# Nanobody variants against integration host factor subunit alpha

The target was integration host factor subunit alpha from Buchnera aphidicola.

Target sequence: MVLTKAEIAENLFEKLQLTKRDSKKFVEFFFEEMRNCLENGENVKLSGFGNFELKNKKERPGRNPKTGQNVLIKARRVVRFKAGQKLKKDIQRHLKYKK

Starting nanobody, numbered sequentially: QVQLVESGGGLVQPGGSLRLSCAASGSFSIGDILGWYRQAPGEQRESVASMLGTGYSTYADSVKGRFTISRDNAKNTVALQMNSLKPEDTAVYYCHAFRFGLEGDLSYWGQGTQVTVSS

Modelled complex:
């Protein structure tokens, strides 16, 4: 089973007594706020869950996969998710129940 | 774990105003949905107002234009300003926080505060 934005919205609809429209908007707005923060160079901390952290990757040598020739991999900014301690623990409990 | 404590309920005449406040023991995050619900005797609990982060708010049709939900991140509070109160607004009002989680949804309720609108 893979959790999707549509499933999150359905869960909000069922749990919060919101309209389906508002539940969908809450999910959309949440991800838009995260995207805007990251786009502006700011990390996103979700208390009790984890952090989305920006990391700068340095320029390095690489290889063109089509031609095999050496190329320069440009410096870039990437996003890393780092699970918080509570989430790390909770994942272990779920694994135990799945044997 | 978040504990929620409501305050500001009371008796008020029709047309009056009250401001409910909800203090939280933990910090709210941008992923939290904060809300006010109400339940009148013999009725089911219903959503009154909810908000996510600093941007999106929604209201029950019966309270639009009269009630305003807001938050104060510095004080870890969420408030409900209730204007032009009607007898139909009489209920126990509950503060609610909902936090997304991988293992299931995390839902926290306050104990409730009574609002009575009566002549």
């Amino acid at each position: 089973m893979v959790l999707t934005k549509a499933e999150i919205a359905e869960n909000l609809f069922e749990k919060l007594q919101l309209t389906k429209r508002d539940s969908k908007k809450f999910v959309e707005f949440f991800f838009e706020e995260m995207r805007n923060c990251l786009e502006n160079g700011e990390n996103v901390k979700l208390s009790g869950f984890g952090n989305f952290e920006l990391k700068n990757k340095k320029e390095r040598p690489g290889r063109n996969p089509k031609t095999g020739q050496n190329v320069l991999i440009k410096a870039r900014r990437v996003v890393r998710f780092k699970a918080g301690q509570k989430l790390k623990k909770d994942i272990q409990r779920h694994l135990k129940y799945k044997k | 774990q978040v504990q929620l404590v409501e305050s500001g309920g009371g008796l008020v005449q029709p047309g009056g105003s009250l401001r409910l406040s909800c203090a939280a023991s933990g910090s709210f995050s941008i992923g939290d949905i904060l809300g006010w619900y109400r339940q009148a005797p013999g009725e089911q609990r219903e959503s009154v107002a909810s908000m996510l982060g600093t941007g999106y708010s929604t209201y029950a049709d019966s309270v639009k234009g009269r009630f305003t939900i807001s938050r104060d991140n510095a004080k870890n509070t969420v408030a409900l300003q209730m204007n032009s109160l009607k007898p139909e607004d009489t209920a126990v009002y509950y503060c609610h926080a909902f936090r997304f989680g991988l293992e299931g949804d995390l839902s926290y309720w306050g104990q409730g505060t009574q609002v009575t609108v009566s002549s």

All structures and binding effects here were computed, not measured, and may be mistaken.

## I30->L and Y56->G

Binder I30, in CDR1, grazed target F30, M34, V44 and L46. Y56, in CDR2, lay against target D22, K25, F26 and F29 and hydrogen-bonded to D22. Carrying both mutations, the binder was predicted to interact far more weakly than the starting design. No reliable pose emerged. Losing the tyrosine ring seemed the likelier cause, though it was not tested alone.

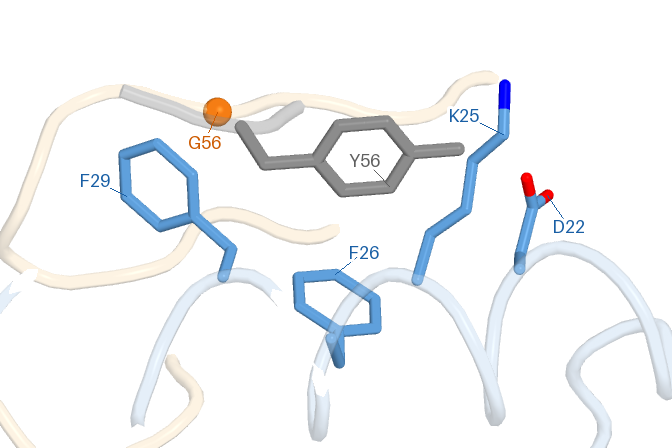
Y56->G overlaid on the earlier pose near target D22, K25, F26 and F29, with the old side chain gray, the new orange and the target blue. Dashes in these pictures mark polar contacts in a single prediction; some don't hold up in repeat predictions, and the text doesn't count them.

## G55->A

G55, in CDR2, only brushed target F29. The modeled complex suggested that alanine left binding about unchanged. A55 made no lasting contact, so its methyl group apparently added little. The starting sequence remained the working design.

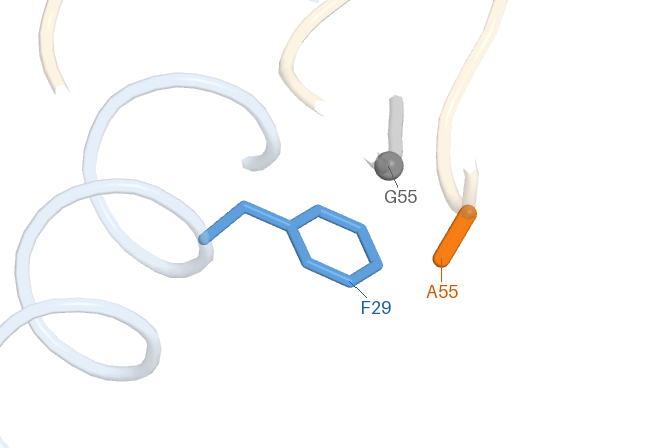
G55->A beside target F29.

## I30->F and L52->M

Binder I30 had only light contacts, while L52, in CDR2, rested on target F26, F29 and F30. According to the prediction, this variant bound better, and it became the working design. The new phenylalanine packed against target F30, E33, M34 and V44, and M52 kept leucine's partners. The larger ring plausibly filled space that isoleucine had left, although methionine may also have helped.

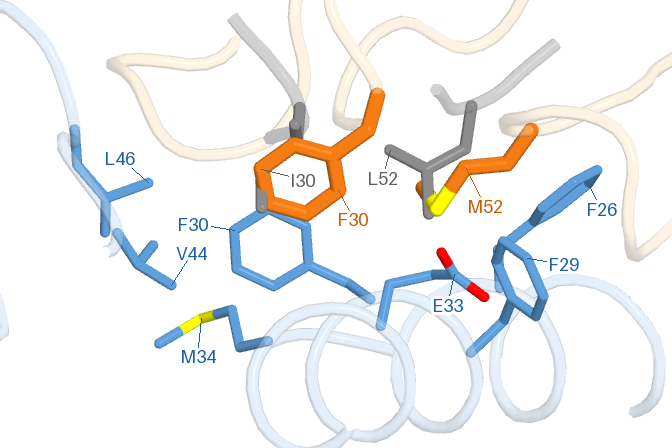
I30->F and L52->M among target F26, F29, F30, E33, M34, V44 and L46.

## G101->Y

G101, in CDR3, had no persistent target contact. The predicted effect of tyrosine was stronger binding, and the mutation was kept. Y101 settled against target F30, L46 and F49 and hydrogen-bonded to the S47 backbone. Its ring probably covered hydrophobic surface that glycine could not reach.

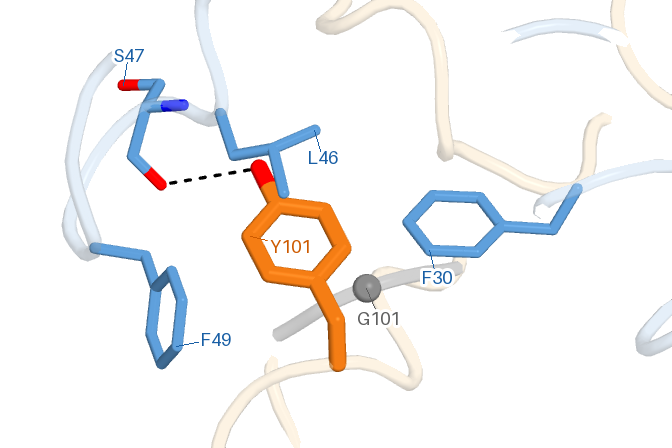
G101->Y with target F30, L46, S47 and F49.

## G31->V and Y56->R

G31, in CDR1, skimmed target F30, while Y56 contacted target K25, F26 and F29 and hydrogen-bonded to D22. With these mutations, the predicted interaction was far weaker than the working design's, and no dependable pose was found. Arginine might have paired with D22, but it would put positive charge near K25 and replace a well-packed ring. Valine could also have strained CDR1.

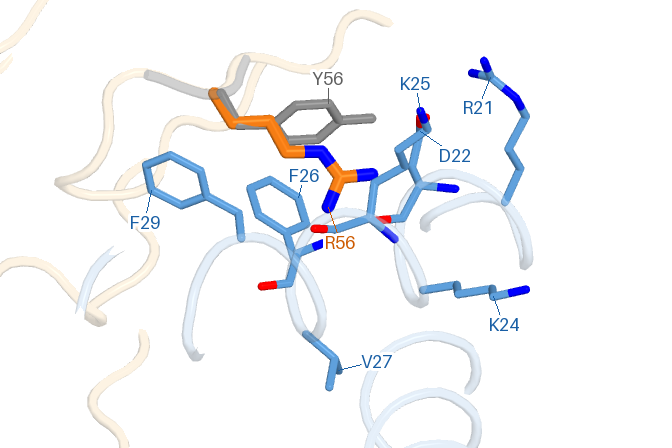
Y56->R overlaid on the earlier pose near target D22, K25, F26 and F29.

## G53->M and L102->A

G53, in CDR2, grazed target F29, and L102, in CDR3, lay on target G48 and F49. The model suggested essentially unchanged binding, and neither mutation was kept. Neither new side chain held a contact, and the hydrogen bond to the target S47 backbone passed from binder Y101 to S29. Leucine's packing appeared dispensable, or was offset elsewhere.

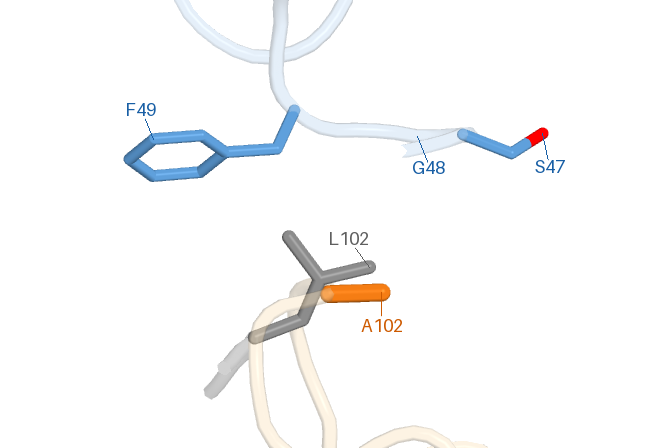
L102->A near target S47, G48 and F49.

## T58->K, F100->Y and L102->F

T58, in CDR2, touched target F26 and hydrogen-bonded to D22. In CDR3, F100 contacted target I8, L12 and F30, and L102 contacted G48 and F49. The variant was predicted to bind far worse and had no trustworthy pose. A hydroxyl in the nonpolar site at 100, or crowding at 58 or 102, could each have been responsible.

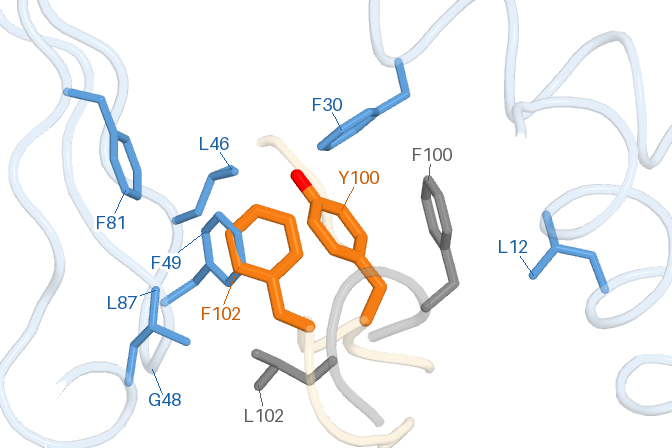
F100->Y and L102->F overlaid on the earlier pose near target L12, F30, L46, G48 and F49.

## S29->D and I33->N

In CDR1, S29 lightly touched target K45 and S47, while I33 nestled against target L12, L16 and F26. The expected effect was much weaker binding, and the model could not place the binder with confidence. Asparagine was the chief suspect, since burying an amide among hydrophobic side chains is costly.

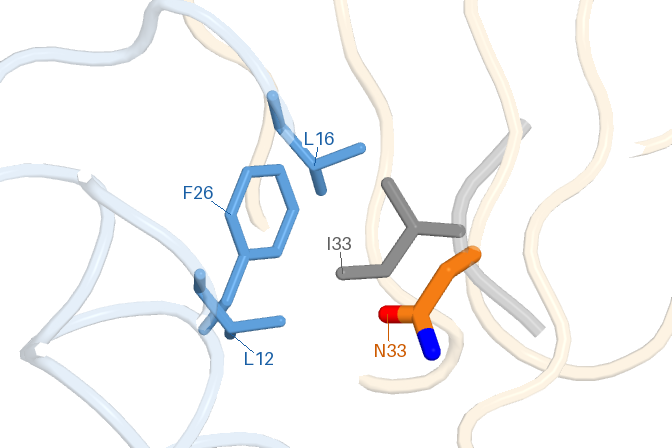
I33->N overlaid on the earlier pose near target L12, L16 and F26.

## I33->Y

This variant changed only I33, the partner of target L12, L16 and F26. Carrying tyrosine, the binder was predicted to interact far more weakly, with no reliable pose. The ring was probably too bulky. Together with the asparagine result, this suggested a snug site favoring a compact, nonpolar residue.

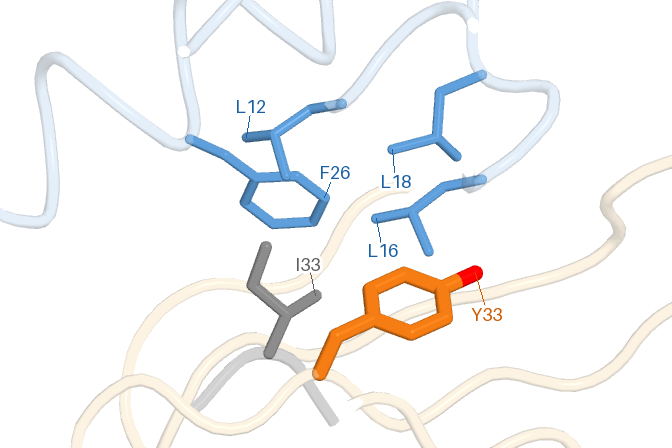
I33->Y among target L12, L16, L18 and F26.

## F98->L and Y101->K

F98, in CDR3, rested on target L12, K15 and L16. Y101 covered target F30, L46 and F49 and bonded to the S47 backbone. Modeling suggested that the pair greatly loosened binding, leaving no convincing pose. Two rings were removed and a charge was placed at a hydrophobic patch, so the loss could not be assigned to either mutation.

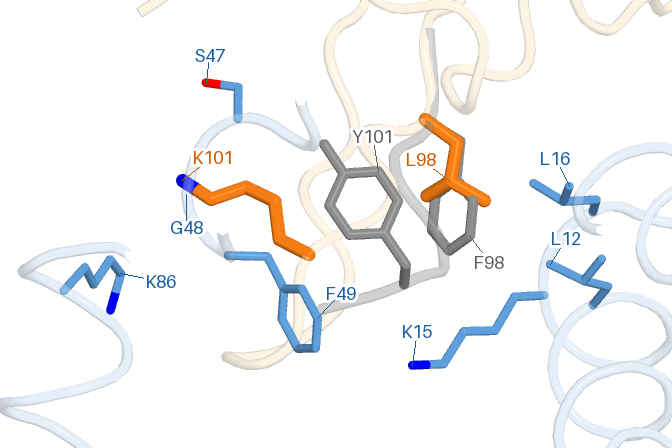
F98->L and Y101->K overlaid on the earlier pose near target L12, K15, L16, S47 and F49.

## R99->N

R99, in CDR3, made only glancing contact with target S47. According to the prediction, the asparagine variant bound about as well as the working design, which was retained. N99 had no steady partner, and binder L102 lost its packing on target F49. Neither contact seemed to matter much.

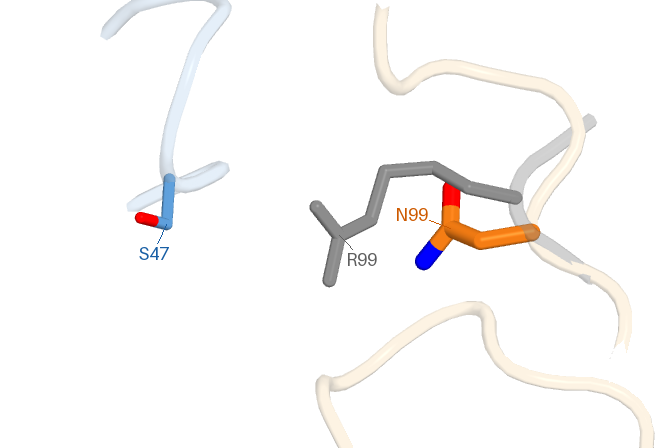
R99->N beside target S47.

## S29->D, F30->W and G55->T

Binder S29 brushed target K45 and S47, binder F30 packed on target F30, E33, M34 and L46, and G55 grazed target F29. The computed effect was stronger binding, and all three mutations entered the working design.

W30 kept those partners, added target V44 and hydrogen-bonded to the K45 backbone, something an indole NH allows and phenylalanine cannot offer. D29 bonded to the target S47 backbone as Y101 let go of it, while T55 remained marginal. The CDR1 pair probably supplied the gain. Aspartate's tolerance here also pointed to I33->N as the cause of the earlier loss.

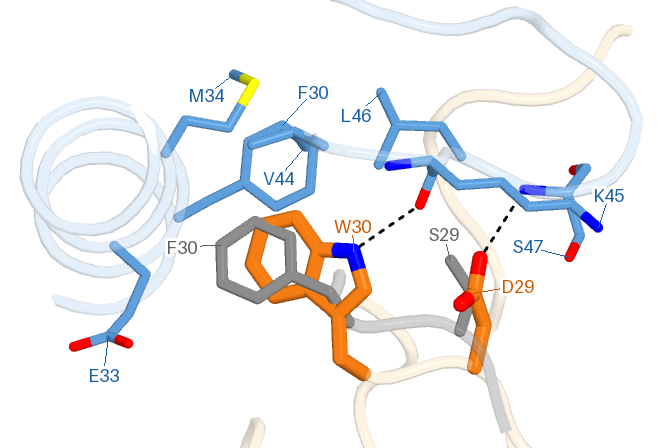
S29->D and F30->W with target F30, E33, M34, V44, K45, L46 and S47.

## T55->V, Y101->L and L102->F

T55 lightly touched target F29, Y101 lay on target F30, L46 and F49, and L102 on G48 and F49. Carrying these mutations, the binder formed a weaker predicted interaction. V55 packed on target F29, but L101 lost steady contact, F102 only skimmed G48, and binder W30 lost its hydrogen bond. Hydrophobicity alone seemed insufficient at 101, though the bulkier 102 may have contributed.

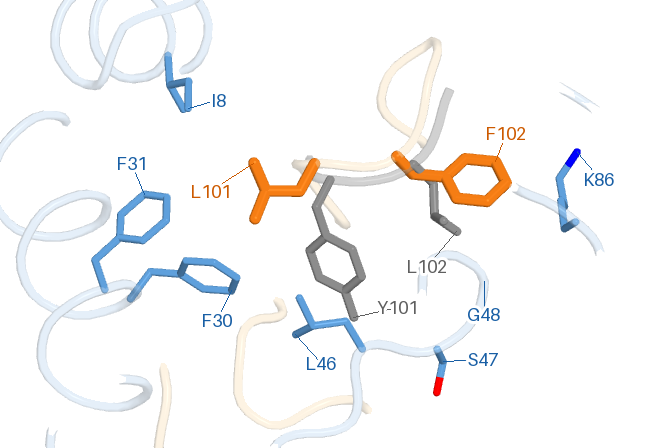
Y101->L and L102->F near target F30, L46, S47 and G48.

## D29->Q and F100->V

D29 hydrogen-bonded to the target S47 backbone, and F100 packed on target I8, L12 and F30. The modeled complex suggested looser binding. Q29 merely brushed S47, and V100 scarcely reached L12. Binder W30's hydrogen bond and binder D105's salt bridge to target K15 also disappeared. Valine was probably too short, and glutamine a poorer fit to the backbone, but their effects were not separated.

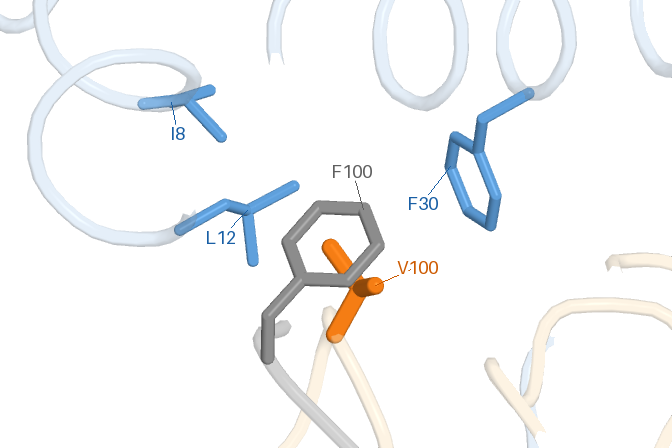
F100->V near target I8, L12 and F30.

## Y56->E

Y56 now packed on target K25, F26 and F29 without its earlier hydrogen bond. According to the prediction, the glutamate variant bound far worse, and no credible pose remained. Glutamate would remove the ring and bring negative charge near target D22. With the glycine and arginine variants, this suggested that aromatic packing was what the position supplied.

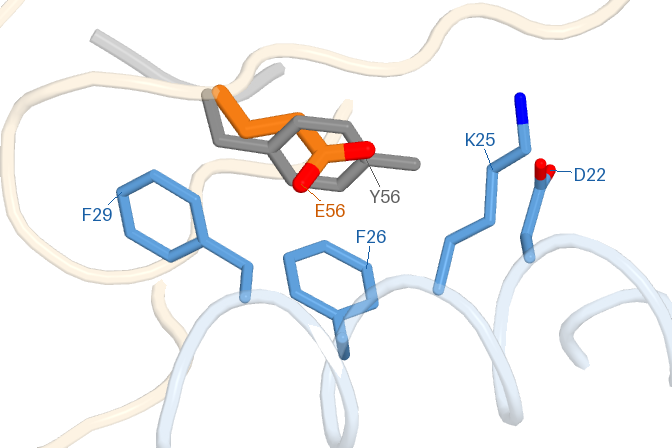
Y56->E overlaid on the earlier pose near target D22, K25, F26 and F29.

## W30->V and R99->N

W30 spanned target F30, E33, M34, V44 and L46 and bonded to the K45 backbone, while R99 grazed target S47. The predicted effect was weaker binding. V30 reached only target F30, and N99 held no contact, although Y101 regained its hydrogen bond. Because R99->N alone had been roughly neutral in an earlier background, the smaller residue at 30 probably explained the loss.

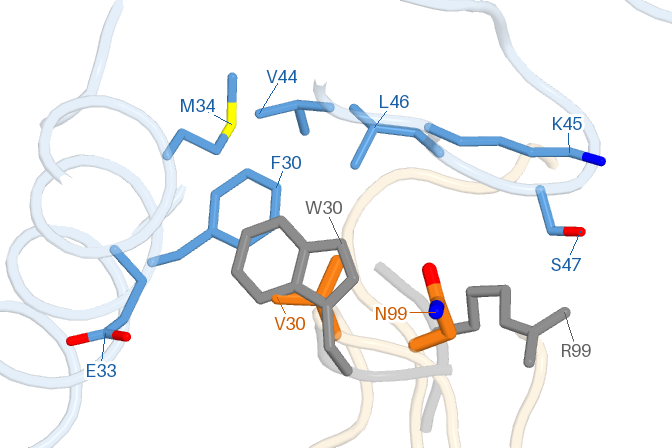
W30->V and R99->N near target F30, E33, M34, V44, K45, L46 and S47.

## F100->M and L102->A

F100 contacted target I8, L12 and F30, and L102 contacted G48 and F49. With both mutations, the predicted interaction was stronger, and this became the working design. M100 retained target L12 and F30, A102 retained G48, and binder D29 gained another hydrogen bond to S47, while D105 lost its salt bridge. The mostly reduced contacts did not explain the gain. Flexible methionine and small alanine may have let CDR3 settle more comfortably.

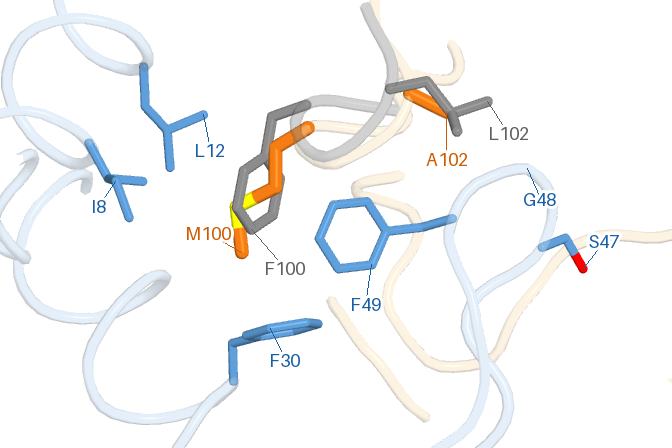
F100->M and L102->A with target I8, L12, F30, S47, G48 and F49.

## M51->W

M51, in CDR2, only brushed target F26. The model suggested that tryptophan greatly loosened binding. W51 made no lasting contact, though binder T54 and T58 gained hydrogen bonds to target E33 and D22, respectively. These contacts did not account for the loss; the bulky ring may have disturbed the nanobody's own packing.

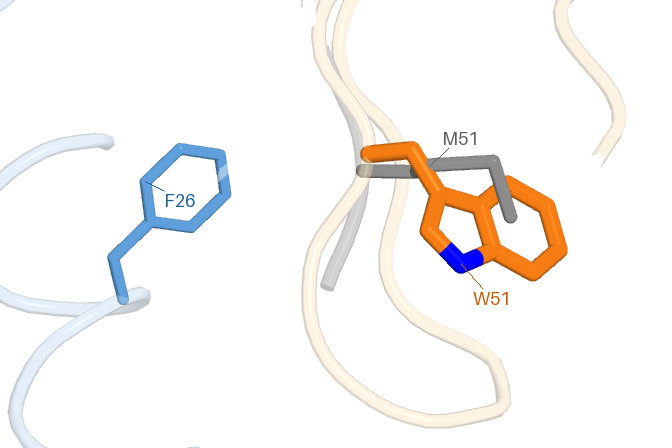
M51->W near target F26.

## The final design

The best design was the F100->M and L102->A variant, which also carried S29->D, I30->W, L52->M, G55->T and G101->Y relative to the start. It was predicted to bind far better than the starting nanobody, with a confidently modeled interface.

Final sequence: QVQLVESGGGLVQPGGSLRLSCAASGSFDWGDILGWYRQAPGEQRESVASMMGTTYSTYADSVKGRFTISRDNAKNTVALQMNSLKPEDTAVYYCHAFRMYAEGDLSYWGQGTQVTVSS

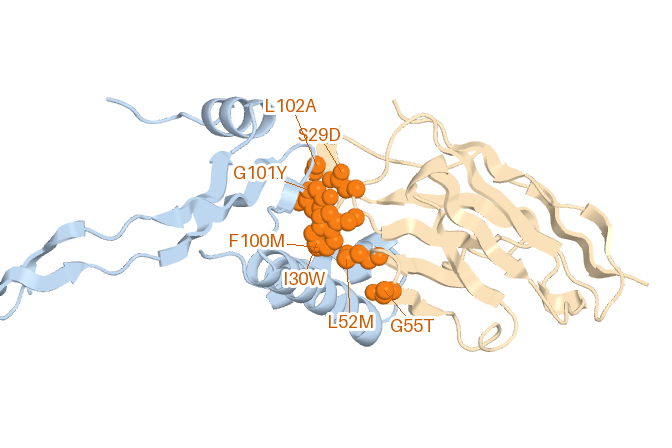
The final complex, with the target pale blue, the binder pale orange and the changed side chains as orange spheres.

## What this target wants from a binder

The predictions favored broad hydrophobic coverage with polar contacts at its edges. Binder I33 and F98 covered target L12 and L16, while M52 and Y56 covered target F26 and F29. Position 33 appeared to need a compact aliphatic side chain, and 56 an aromatic ring. Around target F30 and L46, the models favored large aromatics, W30 and Y101, with methionine at 100 and alanine at 102 as a pair.

At the edges, binder D29, W30 and framework Y37 hydrogen-bonded to the target backbone at S47, K45 and L16, respectively, and binder E103 formed a salt bridge with target K15. Positions 55 and 99 looked tolerant of change.

The predictions disfavored charge or glycine at 56, polarity or bulk at 33, and tryptophan at 51. Variants with valine at 30 or 100, leucine or lysine at 101, or phenylalanine at 102 also fared worse, though each carried other mutations.